Engineer: The target is an AbrB/MazE/SpoVT family DNA-binding domain-containing protein from the Bacteroidota/Chlorobiota group, possibly a single domain of it: MATRKRKGMWIKNSSTKPVAIEMATRKVSLSPGQKLLISAEEVRDTTLRANLQVRAISIVRPSSDEEEEALQRYLAGDGPEVAAPEEDVPDPEEL

The starting binder is a nanobody: EVQLVESGGGVVQPGGSLRLSCAASGFTFSDYDMYWYRQAAGIERELIAAITTDGSTNYVDSVKGRFTISRDNSENTMYLQMNSLRAEDTGLYYCARGIPVYQDGGIVPVILSWGQGTLVTVSS

Modelled complex:
């Protein structure tokens, strides 16, 4: 329902081999022990869920609102190199 | 409140060394990959070094072999040891907290928090 908001999550490759996950939003590859933030939308991805079910990946913790917002801005195409809140970081060009 | 506070910048001659520190608070430091960026006048801020939660490091070619990134999770502090400094290393050095994002062709950090920067000037 519209009143409950899904949260993203941090996952980890808990296996000893590289794990590739082809989600609808993006393709990812995790080395053993490597962690990745999964968006709230991606949590429902059937390929991701299959990897959770067979324990190739495991959940580390839920995302924070800050982490989710940053990931969503990146996935929407705001730029891959830098994401910063305008209030917390001086504009480098104004130095 | 997340805070990243850089220190250790200053004026140094070419060939000299500096050690930068980044003191972190307001978050679980050991949960995040950490980064050093620098910005020279008139140029966009560029990533120069990264250190993962497990201590793995990566550097851009221009600093490889001269700069060493490290972290001390018990002190919530990241460091950048800069040796063999050159005039082109002059700039504002930023500490950053980020998350890795995988995309076609590699890993790209998404930055959540920036420090205020510490100025490094390399002049003869």
């Amino acid at each position: 329902m519209a009143t409950r908001k899904r949260k993203g999550m941090w996952i980890k490759n808990s296996s000893t081999k590289p794990v590739a996950i082809e989600m609808a939003t993006r393709k990812v590859s995790l080395s053993p022990g490597q962690k990745l933030l999964i968006s709230a939308e991606e949590v429902r991805d059937t390929t991701l869920r299959a990897n959770l079910q067979v324990r190739a990946i495991s959940i580390v913790r839920p995302s924070s609102d800050e982490e989710e917002e940053a990931l969503q801005r990146y996935l929407a195409g705001d730029g891959p190199e830098v994401a910063a809140p305008e209030e917390d970081v001086p504009d480098p060009e104004e130095l | 409140e997340v805070q990243l506070v850089e220190s250790g910048g200053g004026v140094v001659q070419p060939g000299g060394s500096l050690r930068l520190s980044c003191a972190a608070s307001g978050f679980t430091f050991s949960d995040y990959d950490m980064y050093w960026y620098r910005q020279a006048a008139g140029i966009e801020r560029e990533l120069i070094a990264a250190i993962t939660t497990d201590g793995s490091t990566n550097y851009v070619d221009s600093v490889k072999g001269r700069f060493t990134i490290s972290r001390d999770n018990s002190e919530n502090t990241m460091y950048l040891q800069m040796n063999s400094l050159r005039a082109e290393d002059t700039g504002l050095y930023y500490c950053a907290r980020g998350i890795p994002v995988y995309q076609d062709g590699g890993i790209v950090p998404v930055i959540l928090s920036w420090g205020q920067g510490t100025l490094v000037t390399v002049s003869s």

Numbering each chain sequentially, what does the site look like?

Analyst: The binder's CDR3 loop covers a hydrophobic surface that includes target Trp10, Leu36, Leu37, Ala70 and Tyr74. In CDR1, binder Asp31 and Tyr32 meet a charged patch at target Arg61 and Glu67. All structures here, and all verdicts on binding, are computed rather than measured.

Engineer: Binder Val101 rests against target Tyr74. In the model, does Val101 to Met tighten or loosen the complex?

Analyst: Neither; predicted binding is about the same, so the parent sequence, our running best, keeps Val. Met also reaches target Leu71, without evident benefit.

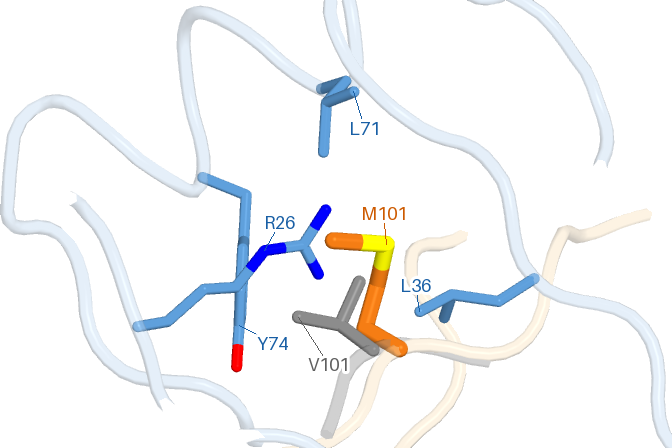
Val101 to Met near target Leu71 and Tyr74, with the old side chain gray, the new one orange and target residues blue. The close-ups each come from a single predicted structure, whose polar contacts are dashed; some don't hold up in repeat predictions, and the text doesn't count them.

Engineer: Binder Pro109 and Ser113 graze target Pro80 and Glu66, respectively. Following Pro109 to Leu and Ser113 to Pro, how does the variant compare with the parent sequence?

Analyst: It is predicted to bind worse, with no reliable placement on the target. Removing one proline and adding another may disturb the loop's shape.

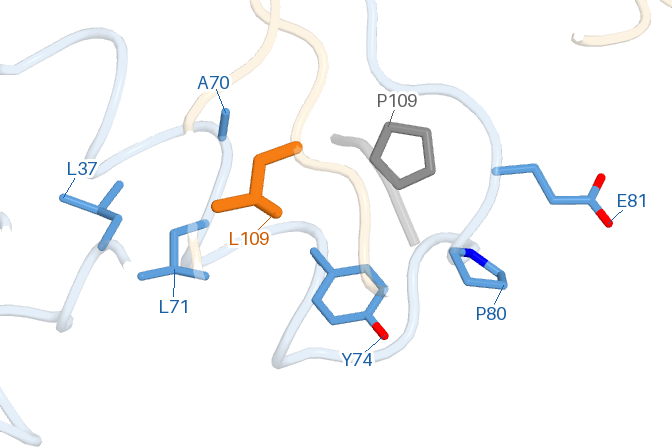
Pro109 to Leu, overlaid on the parent pose, near target Tyr74, Pro80 and Glu81.

Engineer: Binder Tyr102 lies against target Val28, Leu30 and Leu36 and hydrogen-bonds to Gln34, while binder Ile111 brushes target Ala84. Tell me what Tyr102 to Asn with Ile111 to Val does to affinity.

Analyst: It raises predicted affinity, and both edits carry forward. Asn102 hydrogen-bonds to the backbone of target Ser29, Val111 makes no steady contact, and binder Val101 gains a backbone hydrogen bond to target Arg26. A short amide may suit this strand better than a ring, though neither edit is isolated.

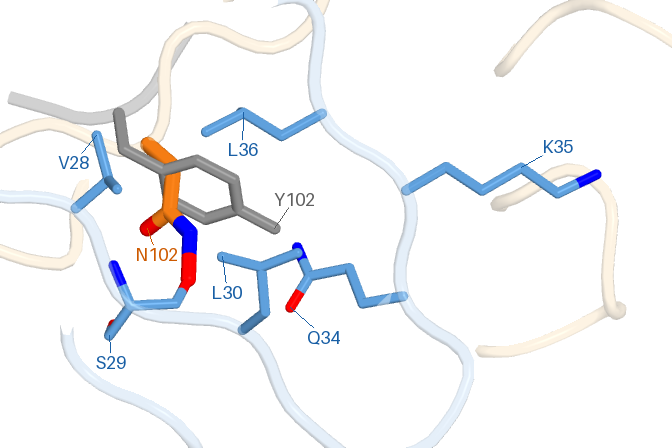
Tyr102 to Asn beside target Val28, Ser29 and Gln34.

Engineer: Binder Tyr32 hydrogen-bonds to target Glu67, binder Pro100 sits on target Trp10 and Leu36, and binder Val101 meets target Arg26 and Tyr74. Do Tyr32 to Asp, Pro100 to Asp and Val101 to Tyr tighten or loosen the complex?

Analyst: They loosen the modelled complex greatly, leaving its arrangement uncertain. One acid beside a glutamate and another on a hydrophobic patch could both be costly.

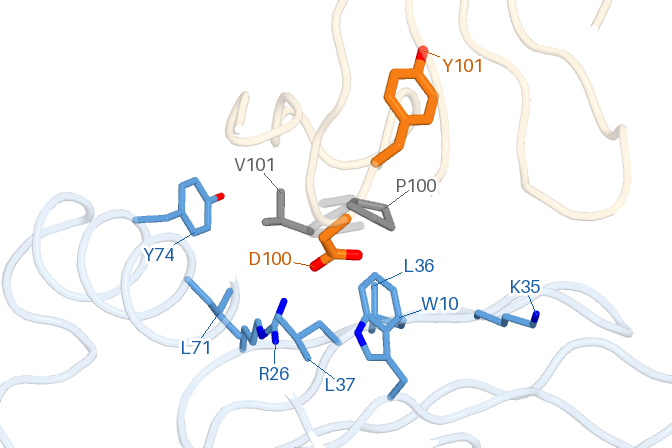
Pro100 to Asp and Val101 to Tyr, overlaid on the parent pose, near target Trp10, Leu36 and Tyr74.

Engineer: Binder Tyr32 contacts target Glu67, and binder Leu112 target Glu66. How does a variant with Tyr32 to Phe and Leu112 to Tyr compare?

Analyst: Its predicted binding is worse, and no dependable pose emerges. Phe lacks the hydrogen-bonding hydroxyl, and Tyr112 may crowd the target helix; either could be responsible.

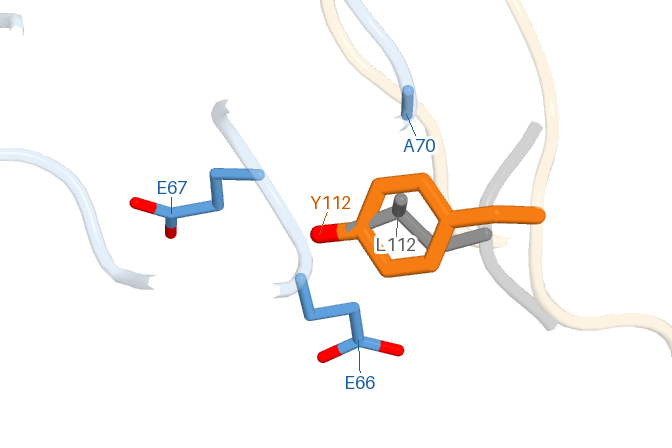
Leu112 to Tyr, overlaid on the parent pose, near target Glu66, Glu67 and Ala70.

Engineer: Binder Val101 touches target Arg26 and Tyr74. What does Val101 to Glu do to affinity?

Analyst: It lowers predicted affinity. Glu hydrogen-bonds to target Tyr74, but binder Gln103 loses its own bond to that residue. A charge probably fits poorly in these largely nonpolar surroundings.

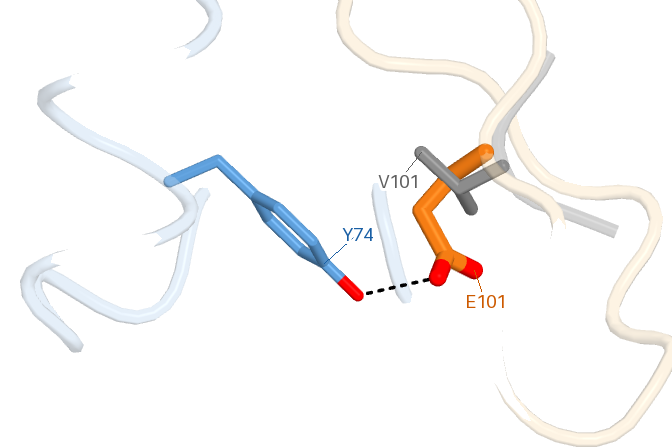
Val101 to Glu beside target Tyr74, with the parent overlaid on the new pose.

Engineer: From those same contacts, does Val101 to Trp tighten or loosen the complex?

Analyst: It loosens the modelled complex. Trp spreads over target Arg26, Leu71, Tyr74 and Leu75, but the binder shifts, losing the Gln103 bond to target Tyr74 and the Leu112 contact with target Glu66. The ring seems to gain contacts at its neighbors' expense.

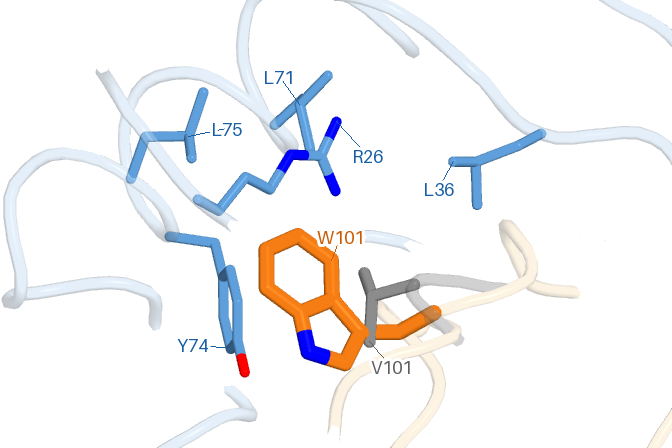
Val101 to Trp among target Arg26, Leu71, Tyr74 and Leu75, with the parent overlaid on the new pose.

Engineer: Again starting with Val against target Arg26 and Tyr74, how does Val101 to Ile compare?

Analyst: It is predicted to bind better and becomes the parent sequence. Ile keeps both contacts, and binder Ile99 now reaches target Leu71. Given Met, Glu and Trp, the likely preference is a modest hydrophobic side chain branched near the backbone.

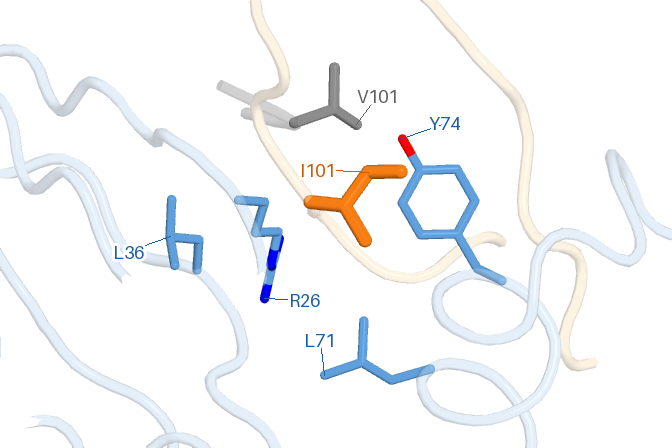
Val101 to Ile near target Arg26, Leu71 and Tyr74.

Engineer: Binder Ile99 nestles among target Leu37, Glu67, Ala70 and Leu71, while binder Asn102 meets target Ser29 and Leu36. Tell me what Ile99 to Val with Asn102 to Ser does to affinity.

Analyst: Predicted affinity falls sharply. Val99 touches target Trp10 and Leu37 but leaves the helix, and Ser102 keeps the bond to target Ser29 but loses Leu36. Both shorter side chains probably underfill the interface.

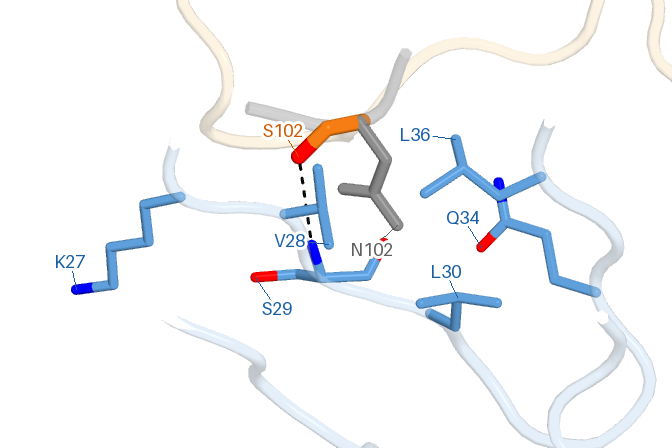
Asn102 to Ser beside target Ser29 and Leu36.

Engineer: Binder Val110 leans on target Ala70 and Tyr74. Does Val110 to Ala tighten or loosen the complex?

Analyst: It loosens it in the model. Ala retains only target Tyr74, binder Ile99 slips off target Leu71, and binder Asp31 loses its salt bridge to target Arg61. Valine's bulk may brace the whole pose.

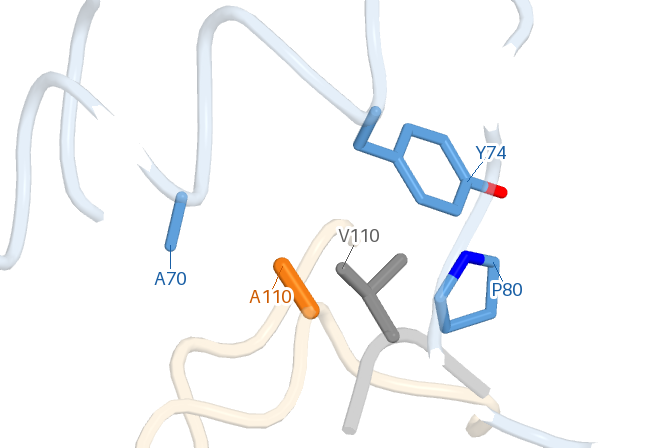
Val110 to Ala near target Ala70 and Tyr74.

Engineer: Binder Pro100 contacts target Trp10 and Leu36 and pairs backbone to backbone with Leu37. Following Pro100 to Leu, how does binding compare?

Analyst: It is predicted to be far worse, with no trustworthy pose. Since Leu is hydrophobic too, proline's compact, rigid ring is probably what matters.

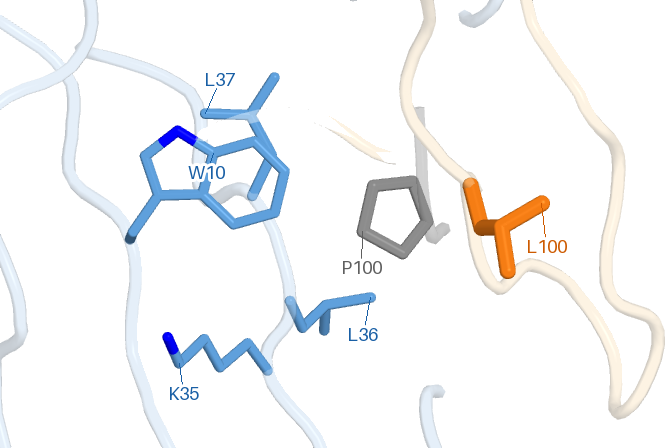
Pro100 to Leu, overlaid on the parent pose, near target Trp10, Leu36 and Leu37.

Engineer: Binder Tyr35 and Thr53 have no stable target contact, while binder Gln103 touches target Arg26 and hydrogen-bonds to Tyr74. What do Tyr35 to Leu, Thr53 to Ser and Gln103 to Asn do to affinity?

Analyst: They raise predicted affinity greatly, and all three join the parent sequence. Leu35 stays off the target, Ser53 skims target Gln34 and Lys35, and Asn103 keeps the bond to target Tyr74. Binder Asp104 gains a salt bridge to target Lys27, and the backbone bond to target Arg26 passes from binder Ile101 to Asn102. The loop may sit better along the strand, but no single edit can be credited.

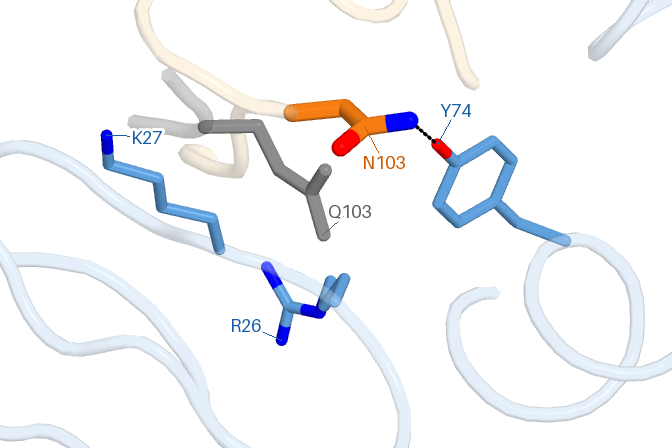
Gln103 to Asn near target Arg26, Lys27 and Tyr74.

Engineer: Binder Asp104 holds target Lys27 by both salt bridge and backbone pairing, and binder Leu112 lies on target Glu66 and Glu67. Do Asp104 to Gly and Leu112 to Ile tighten or loosen the complex?

Analyst: They loosen the modelled complex. Gly104 merely brushes target Ser29, and Ile112 hardly reaches the helix. Either loss could explain it.

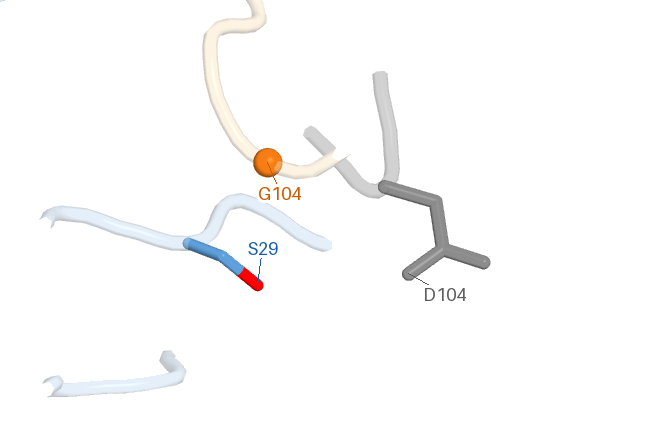
Asp104 to Gly near target Ser29, with the parent overlaid on the new pose.

Engineer: Binder Asn58 makes no lasting contact, and binder Ile107 grazes target Glu86. How does Asn58 to Asp with Ile107 to Tyr compare?

Analyst: Predicted binding is far worse. Neither new residue steadily touches the target, yet binder Asp31 leaves target Trp10, and binder Asp54 leaves target Ser31 and Gln34. Contacts at the edited positions don't explain this.

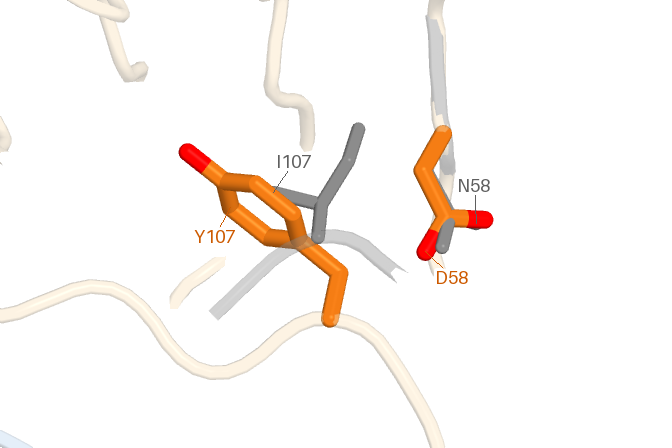
Asn58 to Asp and Ile107 to Tyr, with the parent overlaid on the new pose and no target residue close enough to draw.

Engineer: Binder Asp104 pairs with target Lys27, and binder Pro109 rests on target Glu86. Tell me what Asp104 to Asn with Pro109 to Glu does to affinity.

Analyst: It lowers predicted affinity steeply. Asn104 only skims target Lys27 and Ser29, and Glu109 just reaches target Ala83. Plausibly, one edit removes a charge attraction while the other introduces repulsion from the target's acidic tail.

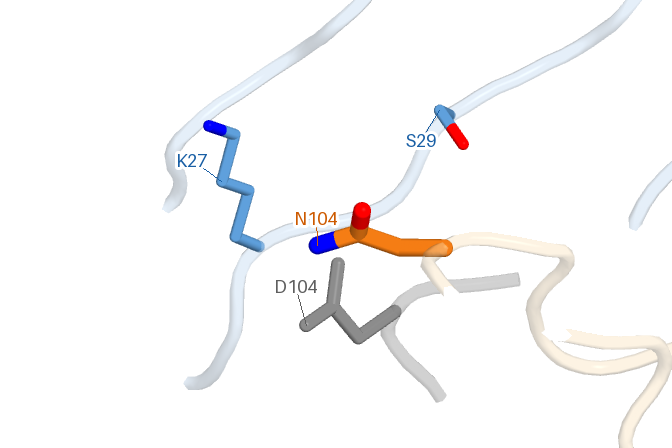
Asp104 to Asn near target Lys27 and Ser29.

Engineer: Binder Ser53 lightly touches target Gln34 and Lys35, while binder Asn58 has no steady partner. Do Ser53 to Leu and Asn58 to Lys tighten or loosen the complex?

Analyst: They loosen it greatly in the model. Leu53 grazes target Lys35, Lys58 finds no partner, and binder Asp54 and Asn102 lose their bonds to target Ser31 and Arg26, respectively. Added bulk may displace CDR2, although both variants that replace Asn58 fare badly, so that edit may matter too.

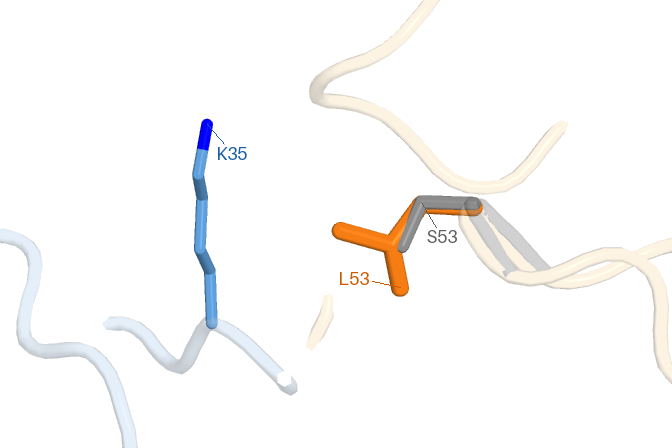
Ser53 to Leu near target Lys35, with the parent overlaid on the new pose.

Engineer: Binder Ile99 sits between target Leu37, Ala70 and Leu71. Following Ile99 to Phe, how does the variant compare?

Analyst: It is predicted to bind far worse and cannot be placed with confidence. The ring is probably too large for this pocket between strand and helix.

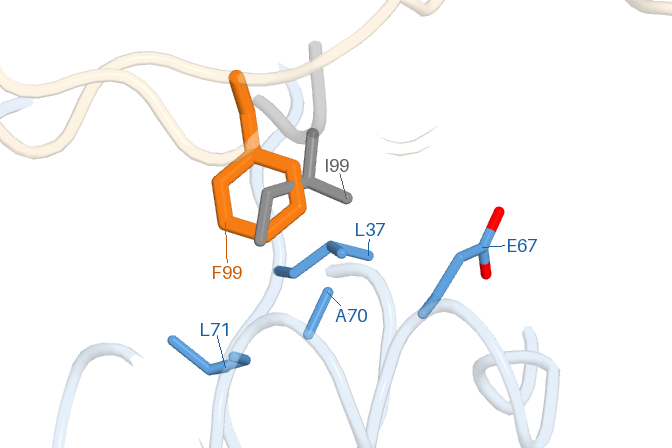
Ile99 to Phe, overlaid on the parent pose, among target Leu37, Glu67, Ala70 and Leu71.

Engineer: Which design comes out best overall?

Analyst: The one carrying Tyr35 to Leu, Thr53 to Ser, Val101 to Ile, Tyr102 to Asn, Gln103 to Asn and Ile111 to Val. It has a confidently modelled interface and is predicted to bind far better than the start: EVQLVESGGGVVQPGGSLRLSCAASGFTFSDYDMLWYRQAAGIERELIAAITSDGSTNYVDSVKGRFTISRDNSENTMYLQMNSLRAEDTGLYYCARGIPINNDGGIVPVVLSWGQGTLVTVSS

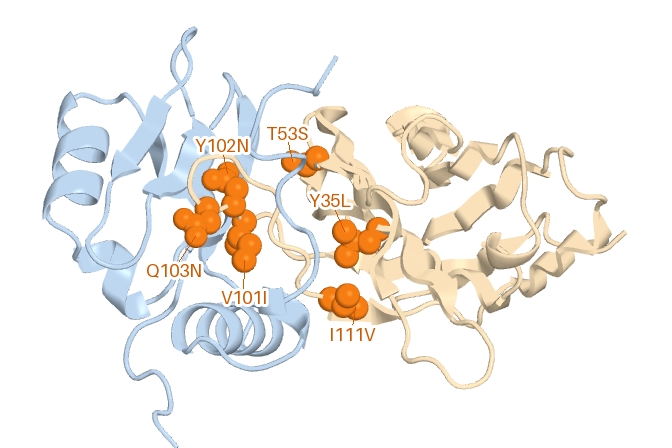
The final complex, with the target pale blue, the binder pale orange and side chains that differ from the start as orange spheres.

Engineer: So what does this target want from a binder?

Analyst: The predictions favor a closely fitted hydrophobic core in CDR3: Ile99 against target Leu37, Ala70 and Leu71, rigid Pro100 on target Trp10 and Leu37, and branched Ile101 and Val110 around target Tyr74.

Beside that core they favor short polar side chains, with binder Asn102 bonding to the backbone of target Ser29, binder Asn103 to target Tyr74, and acidic binder Asp104 pairing with target Lys27, although these preferences rest on combined edits. At the rim, binder Asp31 meets target Lys35 and Arg61, binder Tyr32 and Leu112 meet the helix around target Glu67, and binder Asp54 bonds to target Ser31.

They argue against large rings at binder positions 99 and 101, an acid at 101, shrinking Val110 and replacing Pro100. More tentatively, they favor keeping the charge at 104, a small residue at 53, and Asn58 and Pro109 as they are.